# Editing a minibinder against PTS mannose transporter subunit IIAB

The target was PTS mannose transporter subunit IIAB from Faecalibaculum.

Target sequence: MNELIESRGIFLDCDCGSKEEILSFIAGKAQEFGITDSQDALLQDLKNREEEFSTGLSEGFAIPHARTENVKRVNVFFLRNRTPLKWETLDGQDVTCLFALLVPEKNEGNIHLQMISSLATNLMEDDFCRTVKECQDRDMLQSFILNTIA

Starting binder: NEEEEERERERVRKIKILVKAGFNAAEDQRKGATDEQEEELQKLYSKIIDVDEDEIDMEKVYEDLDKFDRLLAKIFGSHPFGLFRKLLKKQ

Here is the predicted structure of the unmutated complex.
């Protein structure tokens, strides 16, 4: 059974140049991994959600997400982009680290709500932020993040 | 003094992170909120996000945060989301 976040869903050296490019990358990987049947539809869902309210936070973090019929199962990607991406944030910093949350339209218990709450709480802790910004071991990071969101 | 003021600025920055995350988390569920609840939620969000770090009134910030948290819990129904309780407890 697939976990909420898998090591293959951790991308430590992305080379995207813009918000749209990294959202497109996320949607493309979601199709590659069988999480969506249409990366174009999922990309549009991610863009529409971002346009409602920016998912950028602080300290280089964003939590782009979508709850949509175009997602077949709950899945989380972690992405670290090589260069800062322009993103509306609370502190004016551009984004380098992303937790992408992909959630089916019908899901029990509002799982995306729980995941975002756990992530935001931990993003207040310097040790957590340092780990997710600096860790180079995808398997270790997968376990670390899973323990945060599960 | 200067150290206390910097600690307050850091705390407000952290509160803003939680508030923006909570507002984002509630976005899809807010389709069930009344127009009045949606307007009040956005008003509280703006009050907290727009707090000037050079003129912080922490008592007012905590009052607004408590209202925001309770309104989110009301919108979500029987599973109240105690997103900000760690900060409100002041342990």

All structures and effects on binding described here came from computer prediction, not from experiments at the bench.

## Mutant 1

Let's begin with the binder edits Ile17→Ala, Ala25→Gly and His79→Lys. In the first helix, Ile17 had rested against target Ser58 and Ala25 against target Ile116, while His79, in a loop, had no lasting partner.

This mutant was a poorer predicted binder, so the starting design remained the reference. Ala17 only grazed the target, Gly25 traded its packing for a backbone hydrogen bond to target His112, and Lys79 stayed unengaged. Lost packing or glycine's tendency to loosen helices may have contributed, but no edit was isolated.

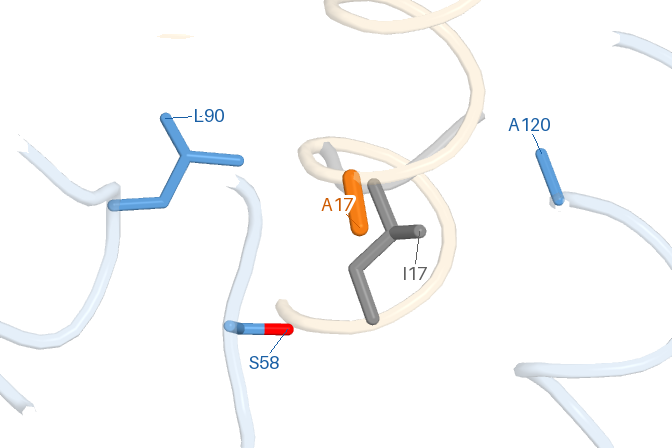
Ile17→Ala near target Ser58, Leu90 and Ala120, with the old side chain gray, the new one orange and target residues blue. In every panel, a dashed line is a polar contact in that particular model; the discussion ignores those that don't recur across predictions.

## Mutant 2

Next came Ile17→Asn, again beside target Ser58, and Gln29→Ser, in a loop that had brushed target Arg67 and Asn110.

The calculation disfavored the pair. Yet Asn17 hydrogen-bonded to target Ser58, and Ser29 to target His112. Polar groups give up water to form such bonds, so perhaps these brought no net gain.

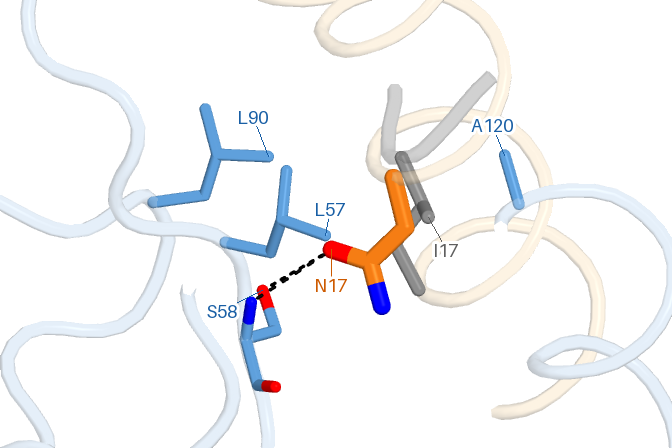
Ile17→Asn with target Leu57, Ser58, Leu90 and Ala120.

## Mutant 3

Now consider Glu27→Leu, Lys31→Asp and Gly32→Gln. Glu27, in the first helix, had sat near the similarly charged target Glu52; the two loop residues had no steady contacts.

The result was a better predicted binder and became the reference. Leu27 packed against target Phe53, Asp31 formed a salt bridge with target Arg67, and Gln32 skimmed target Asn110. Binder Arg30 also paired with target Glu52. Replacing repulsion with complementary charges probably helped, though the three edits shared the credit.

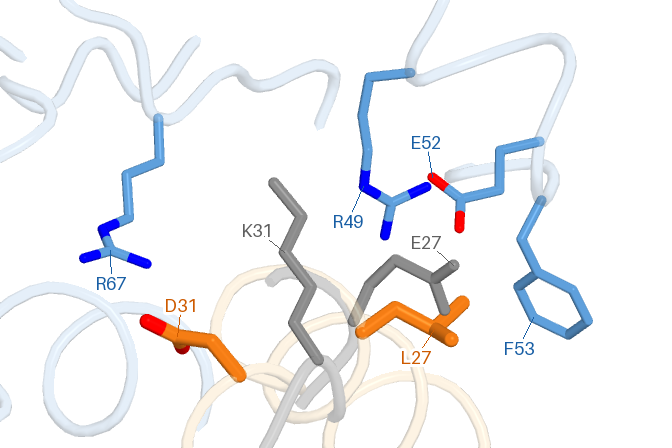
Glu27→Leu and Lys31→Asp with target Arg49, Glu52, Phe53 and Arg67.

## Mutant 4

Asn24→Leu and Asp28→Asn altered two well-connected residues of the first helix. Asn24 had hydrogen-bonded to target Arg49 and Ser54 and touched Phe53 and His65. Asp28 had a salt bridge to target Arg49 and hydrogen bonds to His65, His112 and Arg67.

Together they were predicted to be harmless, but no improvement, and the reference stood. Leu24 nestled among target Phe53, Thr55, Ile63 and His65. Asn28 lost the salt bridge but still bonded to target His112 and Arg67. Extra packing may have offset the missing polar contacts.

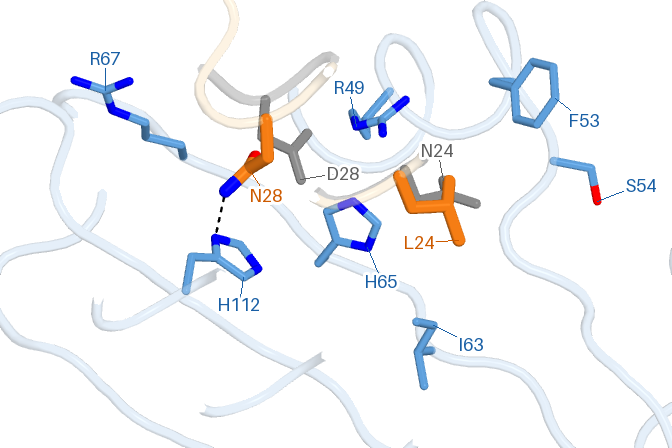
Asn24→Leu and Asp28→Asn with target Arg49, Phe53, Ile63, His65 and His112.

## Mutant 5

Asn24→Ala shortened that same residue beside target Arg49 and His65. With it came Phe81→Tyr, in a loop lying against target Leu113 and Ser117.

The combination was predicted to be harmful. Ala24 kept only its backbone bond to target Arg49 and its contact with Phe53, while Tyr81 lost target Leu113. Since leucine had been tolerated at position 24, alanine may have been too small, although tyrosine could also have been responsible.

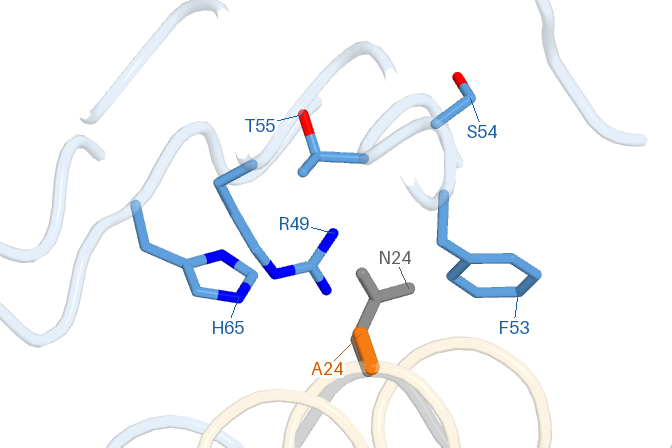
Asn24→Ala with target Arg49, Phe53, Ser54, Thr55 and His65.

## Mutant 6

Here the edits were Lys20→Glu, Asp28→Asn and Phe81→Leu. Lys20, in the first helix, had lain against target Phe53, Leu57 and Leu90 and hydrogen-bonded to the Gly56 backbone. Asp28 had paired with target Arg49, and Phe81 had covered target Leu113 and Ser117.

This was a far poorer predicted binder. No reliable bound arrangement emerged, so there were no new contacts to interpret. Because Asn28 had been tolerated in mutant 4, suspicion fell on the charge reversal at 20 or the lost ring at 81.

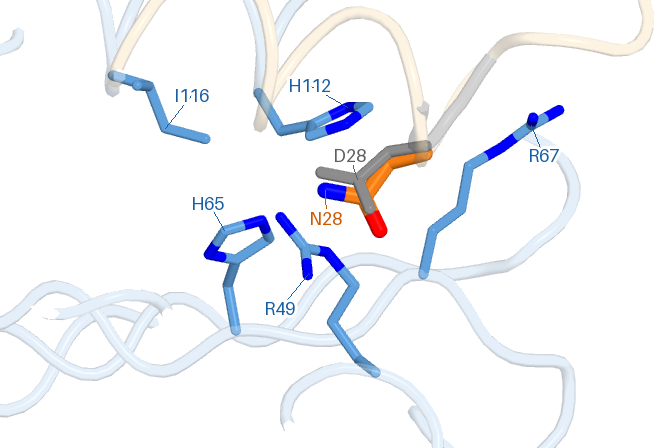
Asp28→Asn with target Arg49, His65, Arg67 and His112.

## Mutant 7

Lys20→Ser and Phe81→Tyr revisited the binder's contacts with the target's Gly56 loop and Ser117 helix, respectively.

The calculation strongly disfavored them. Ser20 reached only target Leu90, and Tyr81 scarcely met target Leu113 and Ser117. Lysine offers a long, greasy stem with a hydrogen-bond donor at its tip, and serine probably lacked the reach to replace it.

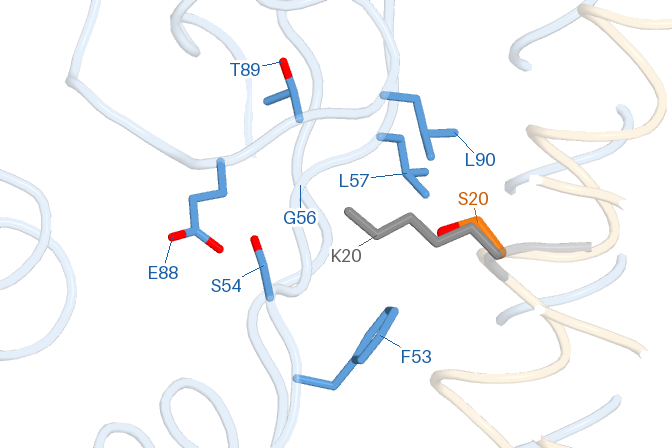
Lys20→Ser with target Phe53, Gly56, Leu57 and Leu90.

## Mutant 8

What about Lys14→Leu, Lys20→Tyr and Ile49→Leu? Lys14, in the first helix, had touched target Met124. Lys20 had bonded to target Gly56, and it shared target Leu90 with Ile49 of the second helix.

Predicted binding was much poorer. Both leucines kept their predecessors' partners, and Tyr20 packed along the target loop, bonding to the Thr55 backbone instead. However, binder Leu18 lost target Ala120 and Met124. The rigid ring may have shifted the helix, suggesting that bulk alone could not substitute for lysine.

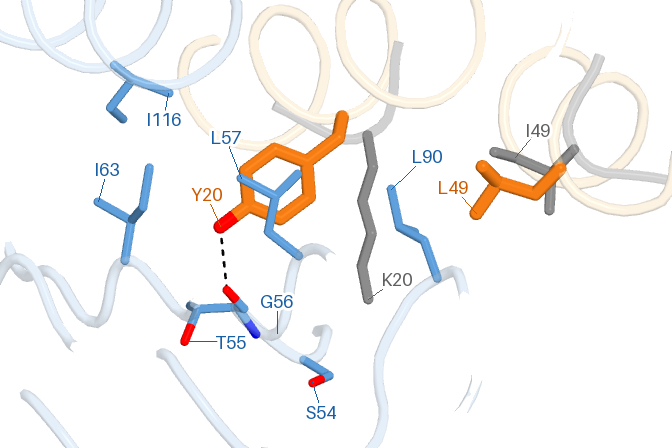
Lys20→Tyr and Ile49→Leu with target Thr55, Gly56, Leu57 and Leu90.

## Mutant 9

Asn24→Gln lengthened the side chain that had bonded to target Arg49, and Phe81→His replaced the ring on target Leu113 and Ser117.

This mutant was disfavored by the calculation. Gln24 kept most contacts but lost the side-chain bond to target Arg49, and His81 moved to target Gln114. Binder Asp31 also lost its salt bridge. A more polar ring may have suited the leucine surface less well, though the two edits could not be separated.

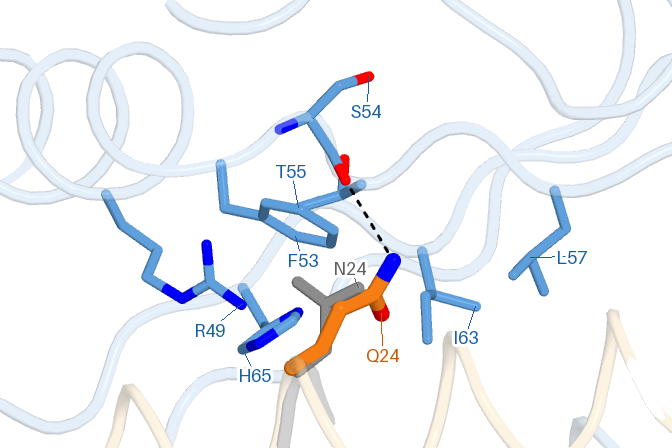
Asn24→Gln with target Arg49, Phe53, Ser54 and His65.

## Mutant 10

Ile17→Ala returned, now with Tyr45→Asn in the second helix. Ile17 had leaned on target Ser58, and Tyr45 on target Phe53.

The pair was predicted to be helpful, giving a new reference. Ala17 touched target Met124, while Asn45 hardly reached target Phe53. These contacts did not readily explain the gain, though smaller residues might have let the binder settle differently. Notice that Ile17→Ala had also appeared in the disfavored mutant 1, so its companions or the background evidently mattered.

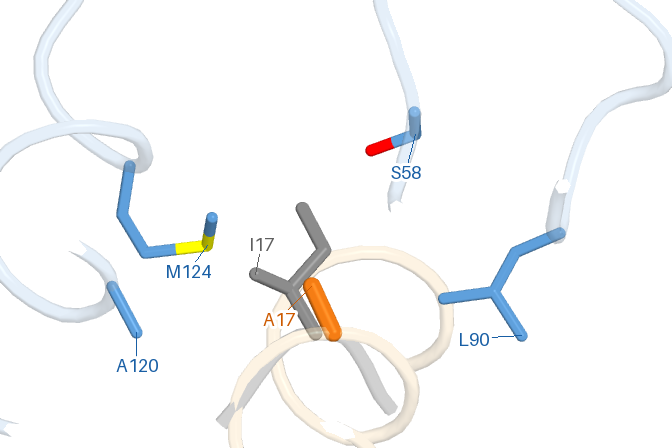
Ile17→Ala with target Ser58, Leu90, Ala120 and Met124.

## Mutant 11

We then had Asp28→Ser and Phe84→Met. Asp28 had engaged target Arg49, His65, Arg67 and His112; Phe84, in the fourth helix, had no regular target contact.

The calculation favored this mutant, which took over as the reference. Ser28 retained hydrogen bonds to both target histidines without the salt bridge, and Met84 remained out of contact. A small hydroxyl may have fitted there with less cost in shedding water, or methionine may have acted through the binder's own packing.

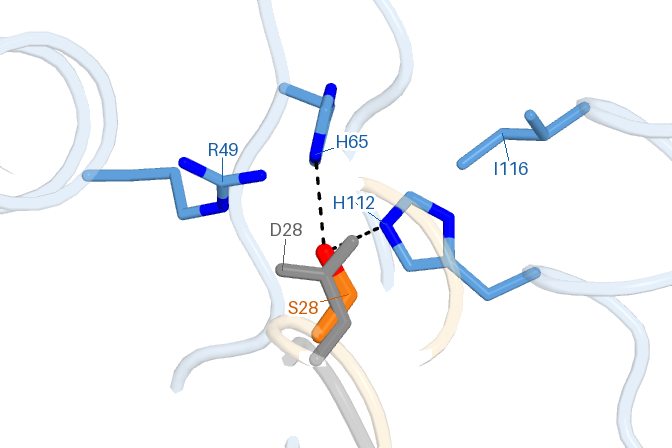
Asp28→Ser with target Arg49, His65, His112 and Ile116.

## Mutant 12

Arg30→Lys changed the loop residue paired with target Glu52. In the fourth helix, Leu83→Pro replaced a contact with target Thr121 and Met124, and Leu87→Phe changed a residue that was then unengaged.

Out came a poorer predicted binder. Lys30 preserved the salt bridge, Pro83 kept both partners, and Phe87 reached target Met124, though binder Ala17 lost it. The contacts explained little; proline, with its constrained backbone, may have disturbed the helix.

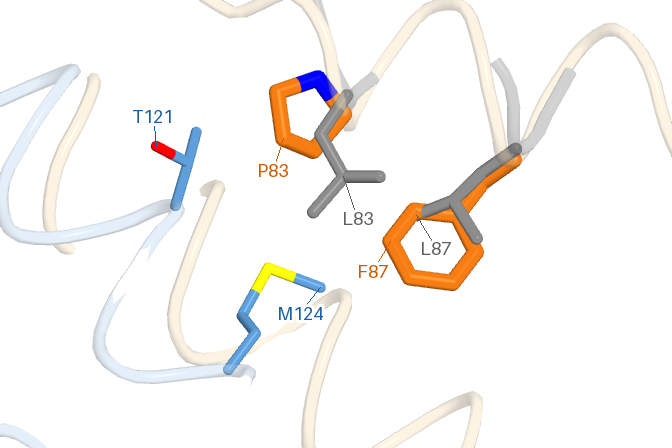
Leu83→Pro and Leu87→Phe with target Thr121 and Met124.

## Mutant 13

Asn45→His and His79→Lys involved two peripheral residues: the first had grazed target Phe53, and the second had no stable partner.

These edits were predicted to be very harmful. His45 packed on target Phe53 and Lys79 still found nothing, while binder Lys16 and Ala17 lost target Leu90 and Met124, respectively. As with the original tyrosine, a ring at 45 might have hindered seating, but Lys79 had also featured in a disfavored mutant.

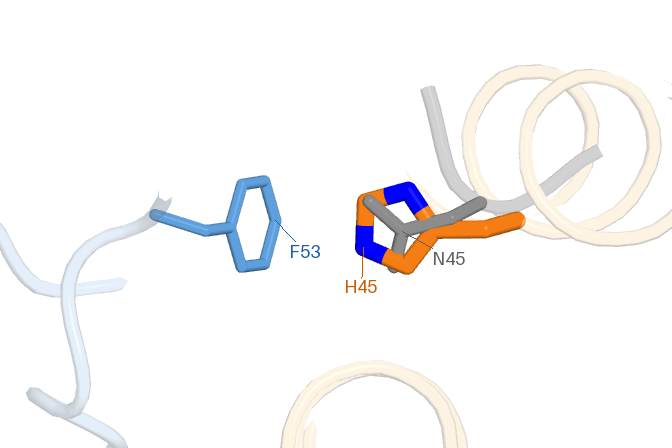
Asn45→His with target Phe53.

## Mutant 14

Asn24→Ala, His79→Lys and Leu83→Pro came together. Asn24 had engaged target Arg49, Ser54, Thr55 and His65, His79 had been free, and Leu83 had rested on target Thr121 and Met124.

The trio was heavily disfavored by the calculation. Ala24 retained just its backbone bond to target Arg49 and touched Phe53; neither Lys79 nor Pro83 held a contact. Weakening two separate patches probably added up.

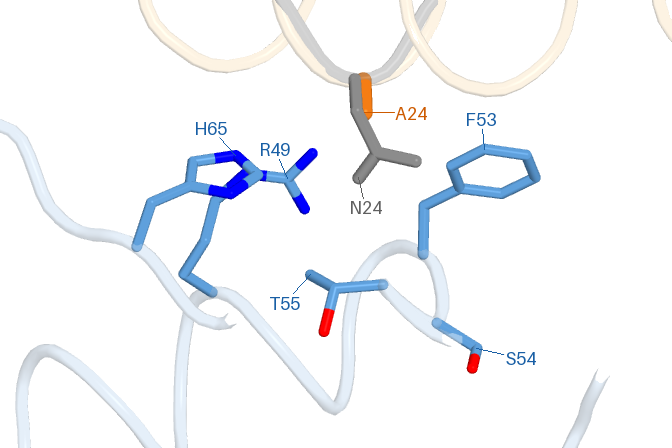
Asn24→Ala with target Arg49, Phe53, Ser54, Thr55 and His65.

## Mutant 15

Asn24→Ala and Leu83→Pro were then tried with His79 left intact, again changing the residues beside target Arg49 and Met124.

This too was a much poorer predicted binder. Ala24 made only its backbone bond, and Pro83 touched only target Thr121. Lys79 was therefore not needed for a large predicted loss, which likely reflected the diminished contacts at 24 and 83.

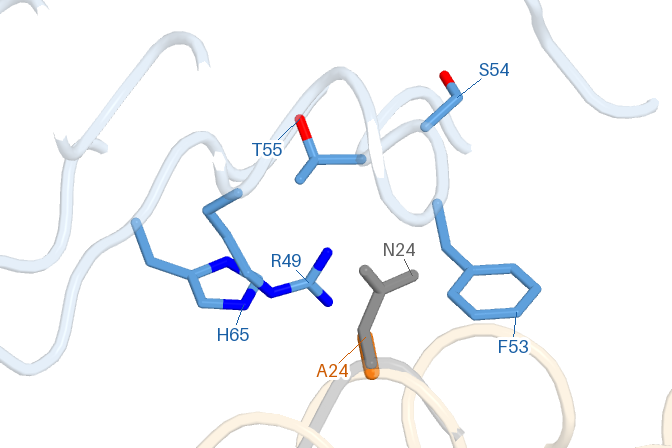
Asn24→Ala beside target Arg49, Phe53, Ser54, Thr55 and His65.

## Mutant 16

Leu18→Arg and Leu83→Phe replaced two leucines that had both touched target Met124, with Leu18 also on target Ala120 and Leu83 on target Thr121.

The predicted harm was large. Arg18 hydrogen-bonded to target Thr121 but left Ala120, and Phe83 shifted from target Met124 toward Ser117. Binder Pro80 lost its backbone bond to target Ser117. Charge and extra bulk probably suited this largely nonpolar patch poorly.

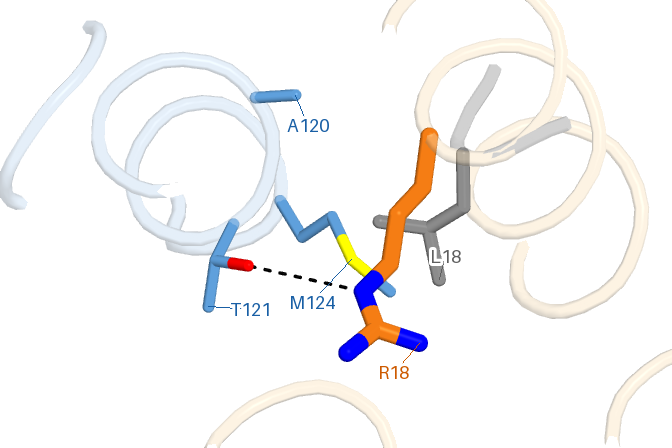
Leu18→Arg with target Ala120, Thr121 and Met124.

## What the target wanted

The best design was mutant 11, a far better predicted binder than the start, with a confidently modelled interface. It carried Ile17→Ala, Glu27→Leu, Asp28→Ser, Lys31→Asp, Gly32→Gln, Tyr45→Asn and Phe84→Met.

Its sequence: NEEEEERERERVRKIKALVKAGFNAALSQRDQATDEQEEELQKLNSKIIDVDEDEIDMEKVYEDLDKFDRLLAKIFGSHPFGLMRKLLKKQ

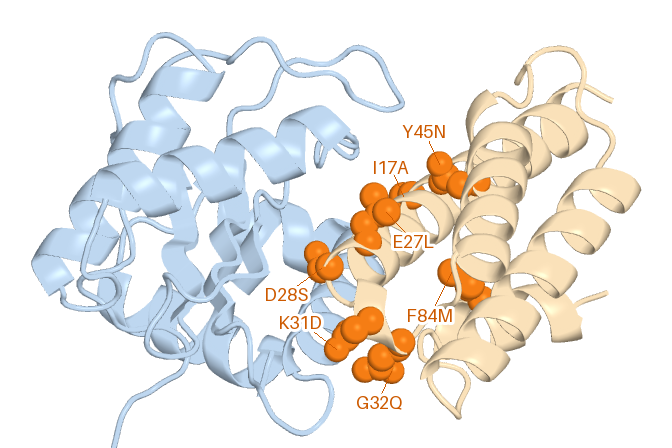
The final complex, with the target pale blue, the binder pale orange and side chains differing from the start as orange spheres.

The binder's first helix carried much of the interface. The predictions favored a long, flexible Lys20 reaching the target's Gly56 backbone, Asn24 or possibly leucine beside target His65, and a small, polar Ser28 at the target histidines. They also favored nonpolar Leu27 on target Phe53, followed by Arg30 and Asp31 opposite target Glu52 and Arg67. Along the target helix from Leu113 to Met124, they favored keeping binder Leu18, Phe81 and Leu83.

Since edits always came in groups, each preference remained an inference. The predictions argued against replacing binder Lys20 or Phe81, and against alanine at 24, arginine at 18, lysine at 79, proline or phenylalanine at 83, a ring at 45, and an acid at 27 facing target Glu52.